# Reading a nanobody interface on a viral CARD-like protein

The target is a CARD-like caspase protein from Singapore grouper iridovirus, possibly just one domain of it. The binder, a 117-residue nanobody, sits on its acidic C-terminal end.

Target sequence: MYTSNCMLKRRRTFIERSSESTVVGIIKRMQEIGVINRGEACEIMECNPTRADKARRIIDSVRKKGNCACTVFVREIMTMDQELAVLMELE

Starting nanobody: DVQLVESGGGVVQPGGSLRLSCVASGYSVSNLLLGWYRQAPGKEREKVAHIFYDGSTKYADSAKGRFTISRDESKNTVYLQMNSLRPEDTAAYYCRAIVRGSRGNYWGQGTLVTVSS

Co-folded model of the target and the binder:
Amino acid sequence: MYTSNCMLKRRRTFIERSSESTVVGIIKRMQEIGVINRGEACEIMECNPTRADKARRIIDSVRKKGNCACTVFVREIMTMDQELAVLMELE
Amino acid sequence: DVQLVESGGGVVQPGGSLRLSCVASGYSVSNLLLGWYRQAPGKEREKVAHIFYDGSTKYADSAKGRFTISRDESKNTVYLQMNSLRPEDTAAYYCRAIVRGSRGNYWGQGTLVTVSS
């Protein structure tokens, strides 16, 4: 179980070190799983022009949605981007 | 594909030292994110140390000051020098390689380290 506080500690690394493809993929996965709805996913993608802005918005949105959302977020990173998972100390 | 072969495990008394080796094939170690992990009986696998593409290193708290990860590009090998060994270091030790850009994640078969009187 990963908490909102655990994600706060890892926030900077996620924003600074994530690739465009991982950020976009995570947003898509969070929508597919139901952590965010279609409107939220579209807003993040359309209103945030840079990779870093998208990364900021998705991790902050997940943190606000609670510990279960954070746990799903972590699991998807560990599946999608093992290099980032190591950098974020998620293992 | 990357293949990893660990060696150097054995039985050692508390306070002793061992050097683990992991020979990589299929990729240069300079293009791999390399790490050592361990798993004690009945416990989850845990990270011990990583060495990144630029040569920088990170250690778990349990390893800091006692263990050193290093690599030798000419032998395509990553090492874990383990000093001041304790009974709680007893575990199977695994080498891991992540190909740059997360294009592959590979594990060795492990080498057993036993620390006992």
């Amino acid at each position: 179980m990963y908490t909102s506080n655990c994600m706060l500690k890892r926030r900077r690394t996620f924003i600074e070190r994530s690739s465009e493809s991982t950020v976009v993929g995570i947003i898509k996965r969070m929508q597919e799983i139901g952590v965010i709805n279609r409107g939220e996913a579209c807003e993040i993608m359309e209103c945030n022009p840079t990779r870093a802005d998208k990364a900021r918005r998705i991790i902050d949105s997940v943190r606000k949605k609670g510990n279960c959302a954070c746990t799903v977020f972590v699991r998807e990173i560990m599946t999608m981007d093992q290099e980032l998972a190591v950098l974020m100390e998620l293992e | 594909d990357v293949q990893l072969v660990e060696s150097g495990g054995g039985v050692v008394q508390p306070g002793g030292s061992l050097r683990l080796s992991c020979v990589a094939s299929g990729y240069s170690v300079s293009n791999l994110l390399l790490g050592w992990y361990r798993q004690a009986p009945g416990k989850e696998r845990e990270k011990v140390a990583h060495i990144f593409y630029d040569g920088s290193t990170k250690y778990a708290d349990s390893a800091k000051g006692r263990f050193t990860i290093s690599r030798d590009e000419s032998k395509n090998t990553v090492y874990l020098q383990m000093n001041s060994l304790r009974p709680e270091d007893t575990a199977a030790y695994y080498c891991r390689a992540i190909v740059r850009g997360s294009r592959g994640n590979y594990w060795g078969q492990g080498t057993l380290v036993t620390v006992s009187s």

Numbering runs sequentially along each chain, not by an antibody scheme. Every structure here is predicted, and every binding outcome is computed from those structures rather than measured.

A target helix presents polar Gln82 and Glu83 beside hydrophobic Val86 and Leu87, with acidic Asp81, Glu89 and Glu91 in flanking loops. The binder's CDR1 and CDR2 loops cover the hydrophobic patch, CDR3 lies along Asp81 to Glu83, and its Tyr37 and Arg96 hold the target's Glu91.

Substitutions are always in the binder. Each design is built on and compared with the working design, the best so far.

## CDR2 and CDR3 along the helix

The first design combines p.His50Asn and p.Gly104Glu. His50 rests against target Val86, while Gly104 has no steady contact. Were the binder to take on both, the predicted result would be a loss of binding. Asn50 still meets Val86 and Glu104 finds no partner, but binder Gly101 and Ser102 lose hydrogen bonds to target Glu83 and Asp81, suggesting a disturbed CDR3.

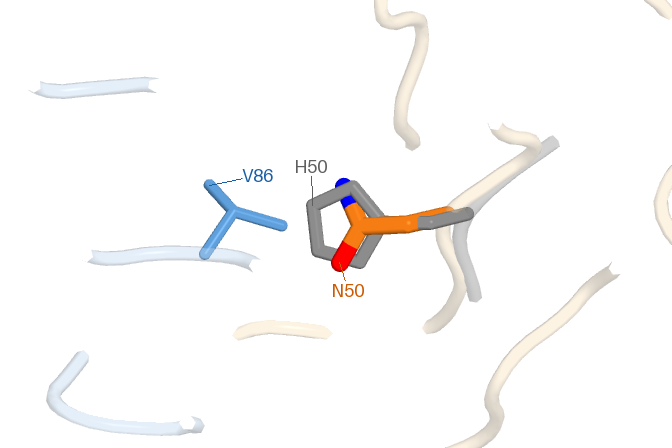
The p.His50Asn substitution beside Val86, with the old side chain gray, the new one orange and target residues blue. Only one of the repeated predictions is pictured each time, with dashes for its possible hydrogen bonds; the text follows the consensus of the predictions, so the two can differ.

Next, p.Lys58Arg accompanies p.Gly104Glu. Lys58 forms a salt bridge with target Glu89, and Gly104 is free. With these in place, the binder is predicted to underperform the working design. No reliable pose emerges. Arginine preserves the charge, so suspicion falls on the shared glutamate, though neither substitution is tested alone.

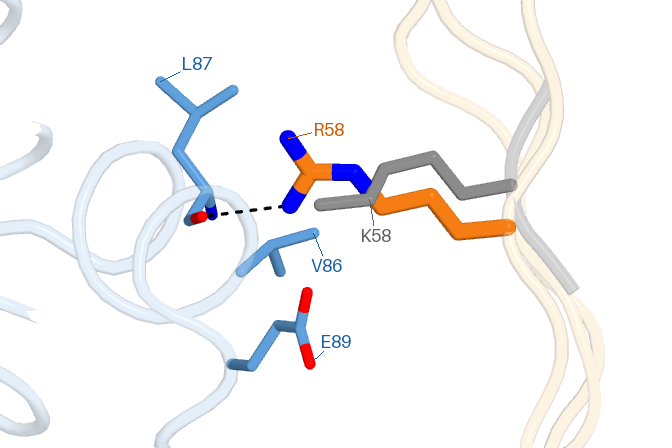
The p.Lys58Arg substitution with target Val86, Leu87 and Glu89.

Within CDR3, p.Ser102Arg is paired with p.Asn105Trp. Ser102 hydrogen-bonds to target Asp81 and the backbone of Gln82 and Glu83, while Asn105 lies against Gln82. The pair is expected to weaken the complex. The binder cannot be placed confidently, perhaps because bulky side chains crowd a loop that runs close to the helix.

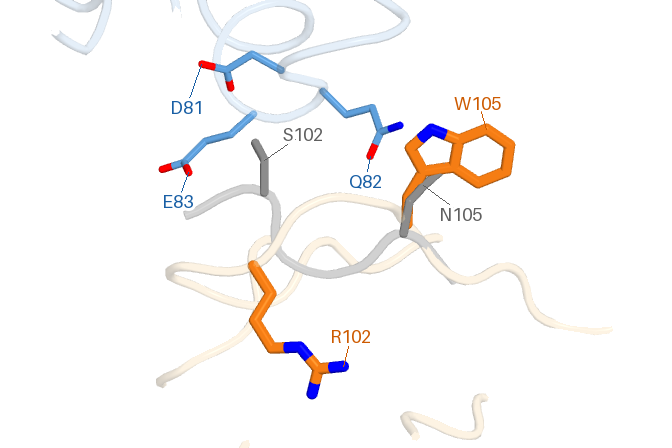
The p.Ser102Arg and p.Asn105Trp variant laid onto the earlier pose, near target Asp81, Gln82 and Glu83.

Another design joins p.Lys58Arg to p.Asn105Asp, altering the binder's partners for target Glu89 and Gln82. This is likely a large setback for predicted binding. The pose is uncertain, but an added negative charge near an acidic surface is a plausible cost.

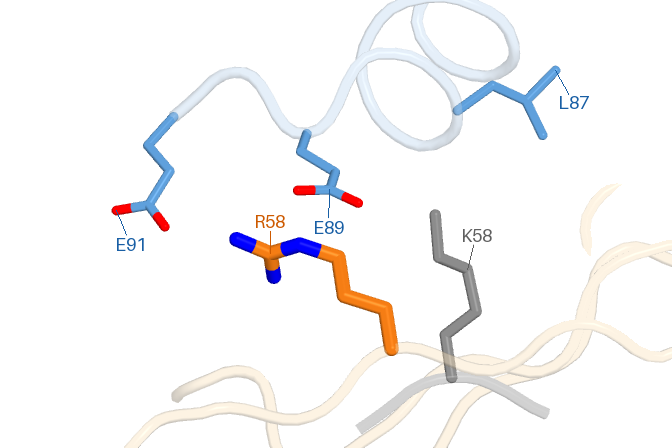
The p.Lys58Arg substitution with target Leu87, Glu89 and Glu91.

## Around the Val86 and Leu87 patch

The substitutions p.Leu33Tyr and p.Lys58Glu replace a leucine nestled against target Glu83 and Val86 and the lysine paired with Glu89. Taken together, they appear to strongly disfavor binding in the model. No dependable pose results. Glutamate could repel Glu89, and tyrosine may be too large for the leucine's space.

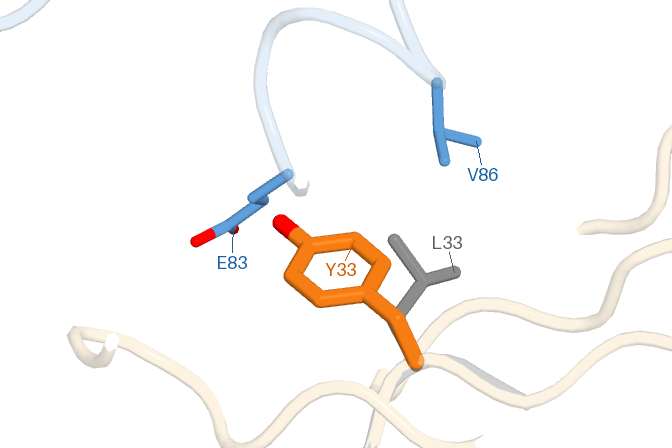
The p.Leu33Tyr variant laid onto the earlier pose, beside target Glu83 and Val86.

Now come p.Phe52Leu and p.Arg100His. Phe52 covers target Val86 and Leu87, whereas Arg100 only grazes Glu83. As long as both are included, the binder is expected to track the working design closely, and they are not kept. Leu52 retains Leu87 but gives up Val86, while His100 hydrogen-bonds to Glu83. The loss and gain may cancel, or both may matter little.

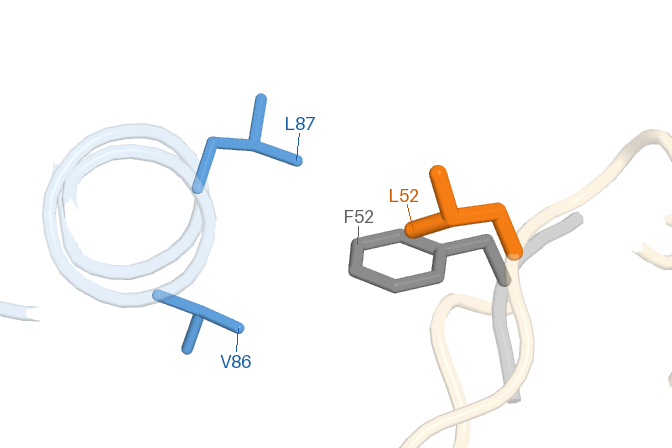
The p.Phe52Leu substitution beside target Val86 and Leu87.

The next design combines p.Lys58Arg, at the bridge to target Glu89, with p.Ser102Arg, at the hydrogen bonds to Asp81 and the helix backbone. Were the binder to adopt them, predicted binding would fall. Arg58 keeps the bridge and adds a hydrogen bond to the Leu87 backbone, but Arg102 holds nothing steadily. Position 102 is the likelier liability: even beside acids, a positive charge needs suitable geometry.

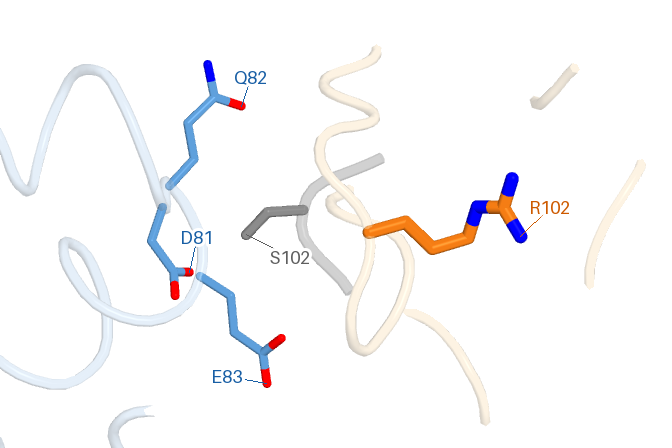
The p.Ser102Arg substitution with target Asp81, Gln82 and Glu83.

Consider p.Phe52Ile with p.Gly101Ser. Phe52 lies on the hydrophobic patch, and Gly101 bonds through its backbone to target Glu83. With both in place, the modelled binder appears to match the working design, which stays unchanged. Ile52 only brushes target Arg17 and Leu87, Ser101 hardly meets Glu83, and Ser102 loses hydrogen bonds. Compensation may come from binder Leu33 reaching Leu87 and Asn105 bonding to Gln82.

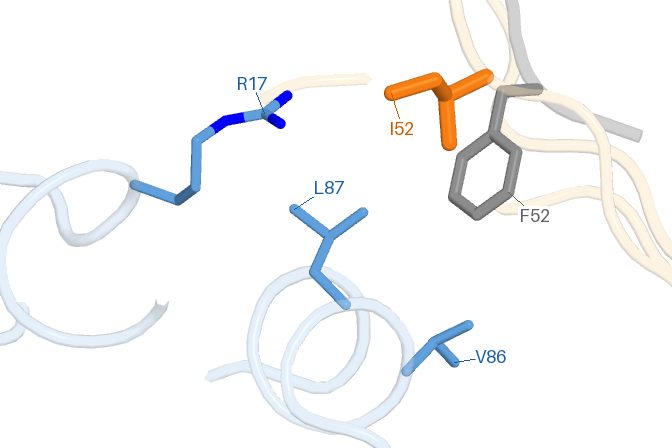
The p.Phe52Ile substitution with target Arg17, Val86 and Leu87.

A broader design carries p.Leu33Phe, p.Tyr53Arg and p.Arg100Pro. Leu33 contacts target Glu83 and Val86, Tyr53 lies against Glu83 and hydrogen-bonds to it, and Arg100 skims it. These substitutions are expected to weaken the complex greatly. Without a trustworthy pose the cause stays open, although an aromatic ring at 33 again accompanies a large drop, and proline could constrain CDR3.

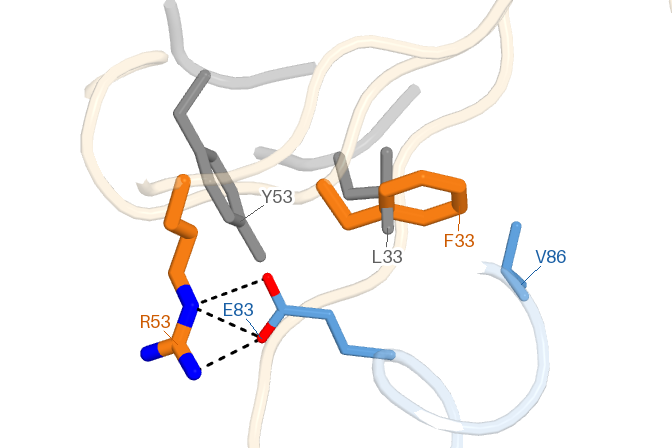
The p.Leu33Phe and p.Tyr53Arg substitutions near target Glu83 and Val86.

## From Glu89 back to Asp81

Here p.Lys58Arg comes with p.Val99Ile. Lys58 pairs with target Glu89, while Val99 in CDR3 has no steady partner. The combination is likely an improvement in predicted binding and becomes the working design. Arg58 keeps the salt bridge, leans on Leu87 and hydrogen-bonds to the backbone of Val86 and Leu87. Its branched guanidinium group suits the exposed carbonyls at a helix end. Ile99 makes no steady contact, but it could shape the loop, so the credit cannot be divided.

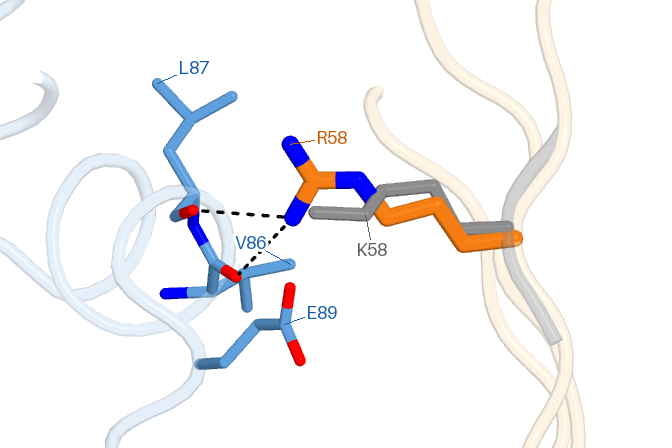
The p.Lys58Arg substitution beside target Val86, Leu87 and Glu89.

On this background come p.Phe52Pro, p.Tyr53Arg and p.Asn105Gln. The old residues touch the target's hydrophobic patch, Glu83 and Gln82, respectively. Taken as a set, the substitutions appear to disfavor modelled binding. Pro52 keeps Leu87 and Gln105 scarcely reaches Gln82. Salt bridges form from Arg53 to target Glu83 and from binder Asp54 to target Arg17, yet Arg58, Gly101 and Ser102 all lose hydrogen bonds. New charge pairs apparently do not repay a looser fit.

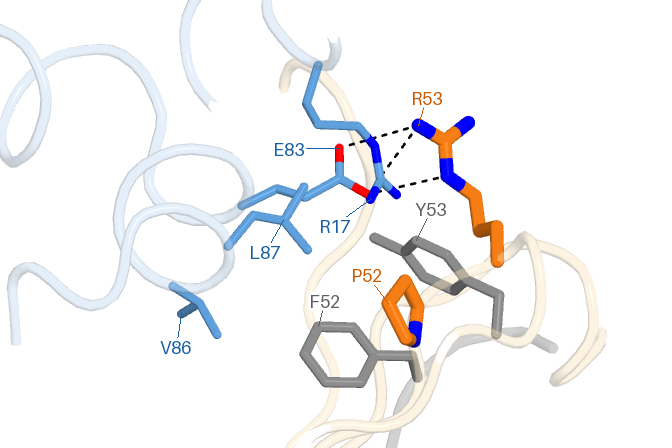
The p.Phe52Pro and p.Tyr53Arg substitutions with target Arg17, Glu83, Val86 and Leu87.

The pair p.Arg103Lys and p.Gly104Glu alters CDR3 residues that have no steady target contact. As long as both are included, the binder is predicted to trail the working design. Lys103 hydrogen-bonds to target Ser21 and Thr22 and rests on Asp81, while binder Arg96 and Asn105 bond to Gln82. However, Glu104 is unpaired, Gly101 releases Glu83 and Ser102 releases Asp81. The loop may be giving up more than it gains.

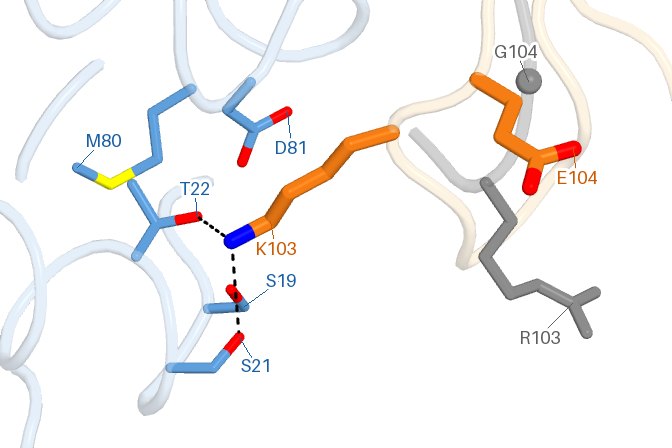
The p.Arg103Lys and p.Gly104Glu substitutions with target Ser19, Ser21, Thr22, Met80 and Asp81.

Histidine enters through p.Arg58His and p.Gly101His. Arg58 engages target Val86, Leu87 and Glu89, and the Gly101 backbone bonds to Glu83. Were the binder to take on both, the computed result would be a large loss of binding. No convincing pose is found. Histidine lacks arginine's reach and dependable charge, and its ring may also crowd position 101.

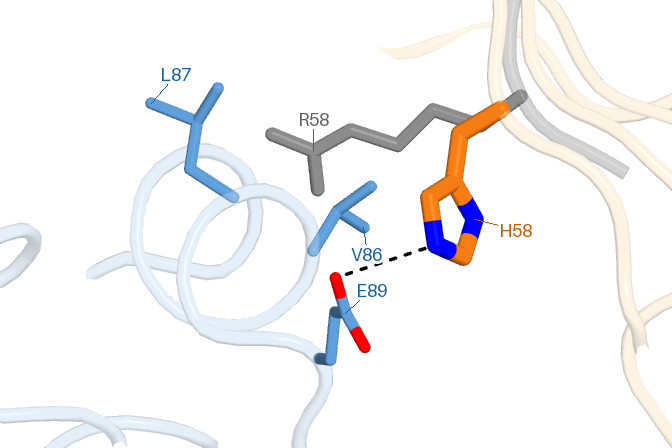
The p.Arg58His substitution near target Val86, Leu87 and Glu89.

In CDR2, p.Phe52Ser and p.Tyr53Trp replace the ring on target Val86 and Leu87 and the ring bonded to Glu83. With these in place, the binder is predicted to underperform the working design. Ser52 only skims target Arg17 and Leu87, and Trp53 touches Glu83 without a hydrogen bond. Binder Arg103 reaches target Thr79 and Met80, but Arg58 loses its bond to Leu87 and Ser102 leaves Asp81. The missing tyrosine hydroxyl may contribute.

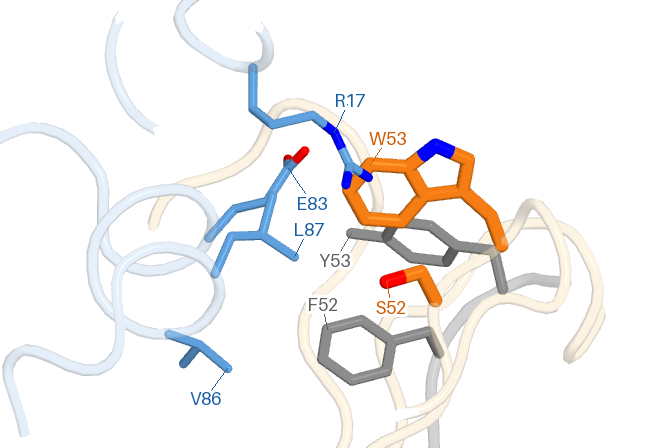
The p.Tyr53Trp and p.Phe52Ser substitutions with target Arg17, Glu83, Val86 and Leu87.

The same rings change in p.Phe52Val and p.Tyr53Ala, joined by p.Ser102His at the serine that bonds to target Asp81 and the helix backbone. This set is expected to weaken the complex. The pose shifts: Val52 makes only glancing contact, Ala53 and His102 have no steady partners, and Arg58 and Gly101 lose hydrogen bonds. Fresh contacts from binder Leu33 to Leu87 and Arg100 to Glu83 seem insufficient to replace these anchors.

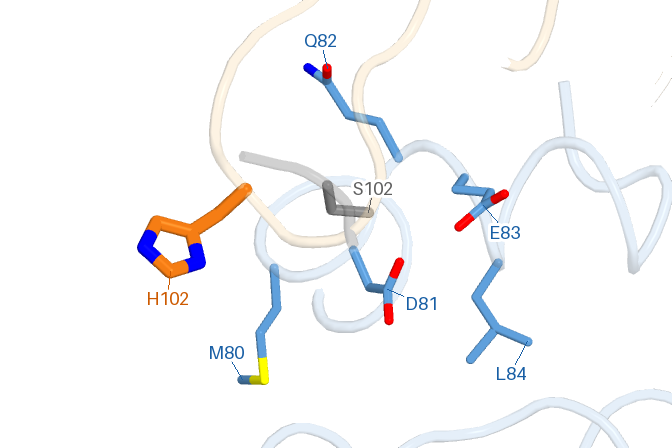
The p.Ser102His substitution with target Met80, Asp81, Gln82, Glu83 and Leu84.

## Gln82 and the ends of the site

Now p.Arg103Lys is paired with p.Asn105Ser. Arg103 has no steady partner, and Asn105 lies against target Gln82. The pair is likely a gain in predicted binding and enters the working design. Lys103 hydrogen-bonds to target Ser19, rests on Asp81 and bonds backbone to backbone with Gln82. Ser105 and binder Arg96 also hydrogen-bond to Gln82, and Arg58 settles against Glu89. The smaller serine may let CDR3 sit closer, offsetting Ser102's lost bond to Asp81 and reduced packing by Leu33 and Tyr53 on Glu83.

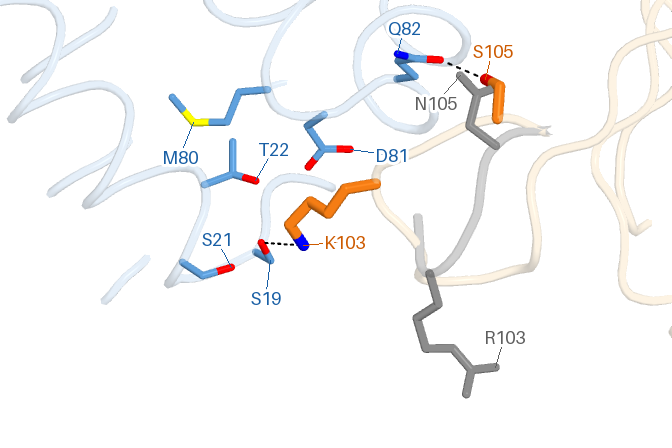
The p.Arg103Lys and p.Asn105Ser substitutions, with the old binder laid onto the new pose, near target Ser19, Ser21, Thr22, Met80, Asp81 and Gln82.

The next design brings together p.His50Asn, p.Phe52Leu and p.Gly104Glu. His50 contacts target Val86, Phe52 covers Val86 and Leu87, and Gly104 now grazes Gln82. Taken together, they appear to favor modelled binding, and all are carried forward. Asn50 and Leu52 touch the patch only lightly, but binder Leu33 reaches Leu87. Glu104 hydrogen-bonds to Gln82, while Lys103 releases Ser19. Earlier designs with Glu104 all lose ground, so the remodelled CDR3 may be what gives it a partner, though its own share is unknown.

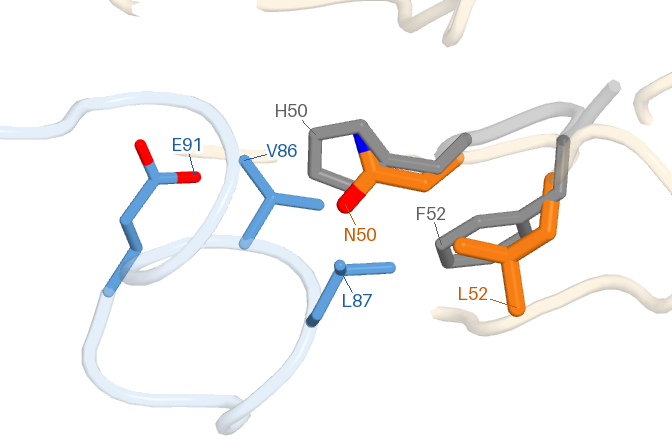
The p.Phe52Leu and p.His50Asn substitutions with target Val86, Leu87 and Glu91.

Then p.Arg58Trp is combined with p.Lys103Arg. Arg58 bonds to the backbone of target Val86 and Leu87 and lies against Glu89, while Lys103 engages Ser21, Asp81 and Gln82. As long as both are included, the binder is predicted to fall far behind the working design. The pose becomes unreliable. Tryptophan cannot reproduce arginine's charge and bonding, and arginine may fit the remodelled position 103 poorly.

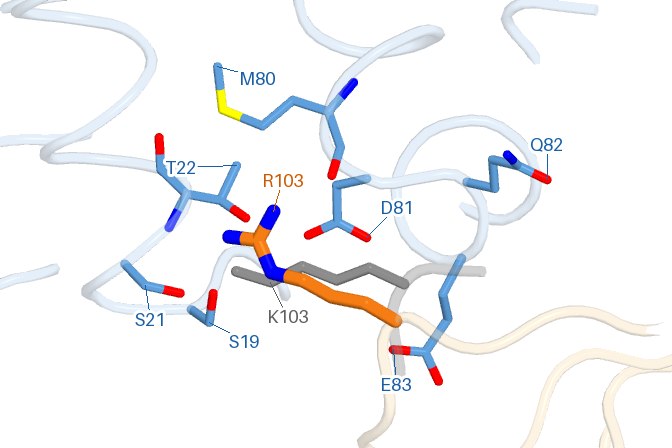
The p.Lys103Arg variant laid onto the earlier pose, near target Ser19, Ser21, Thr22, Met80, Asp81, Gln82 and Glu83.

## The whole interface

The best design carries p.His50Asn, p.Phe52Leu, p.Lys58Arg, p.Val99Ile, p.Arg103Lys, p.Gly104Glu and p.Asn105Ser. It is predicted to bind far better than the start, with moderate confidence in the modelled interface.

Final nanobody: DVQLVESGGGVVQPGGSLRLSCVASGYSVSNLLLGWYRQAPGKEREKVANILYDGSTRYADSAKGRFTISRDESKNTVYLQMNSLRPEDTAAYYCRAIIRGSKESYWGQGTLVTVSS

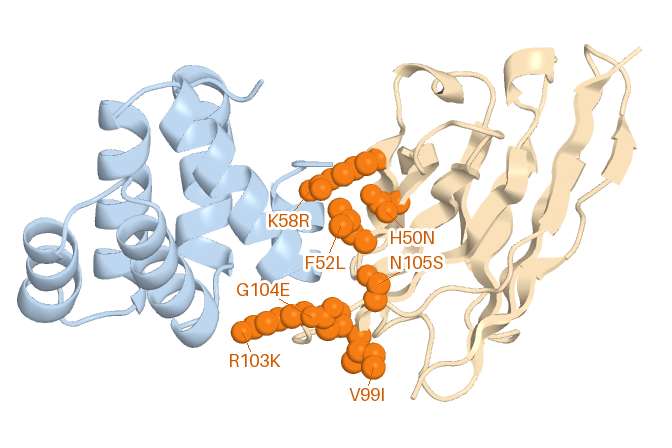
The final complex, with the target pale blue, the binder pale orange and side chains that differ from the start as orange spheres.

The predictions favor hydrogen bonding around the target's Gln82, supplied by binder Arg96, Glu104, Ser105 and the Lys103 backbone, with Ile98 packed alongside. Lysine at 103 also reaches target Asp81 and Ser21. Target Glu83 is served by Tyr53 and the Gly101 backbone, and Glu91 by Tyr37 and Arg96, though the latter pair is never varied. At the helix end, the predictions favor arginine at 58 to meet the backbone and Glu89. The Val86 and Leu87 patch suits leucine at 33 and does not require a ring at 52.

Designs fare worse with aromatics at 33, with glutamate, histidine or tryptophan at 58, with bulk at 102, with aspartate or tryptophan at 105, or without Tyr53. Each of these comes with other substitutions, so the warnings are provisional. Glutamate at 104 is favored only in the design that already has Lys103 and Ser105: on this acidic target, a negative charge appears to need a hydrogen-bond partner within reach.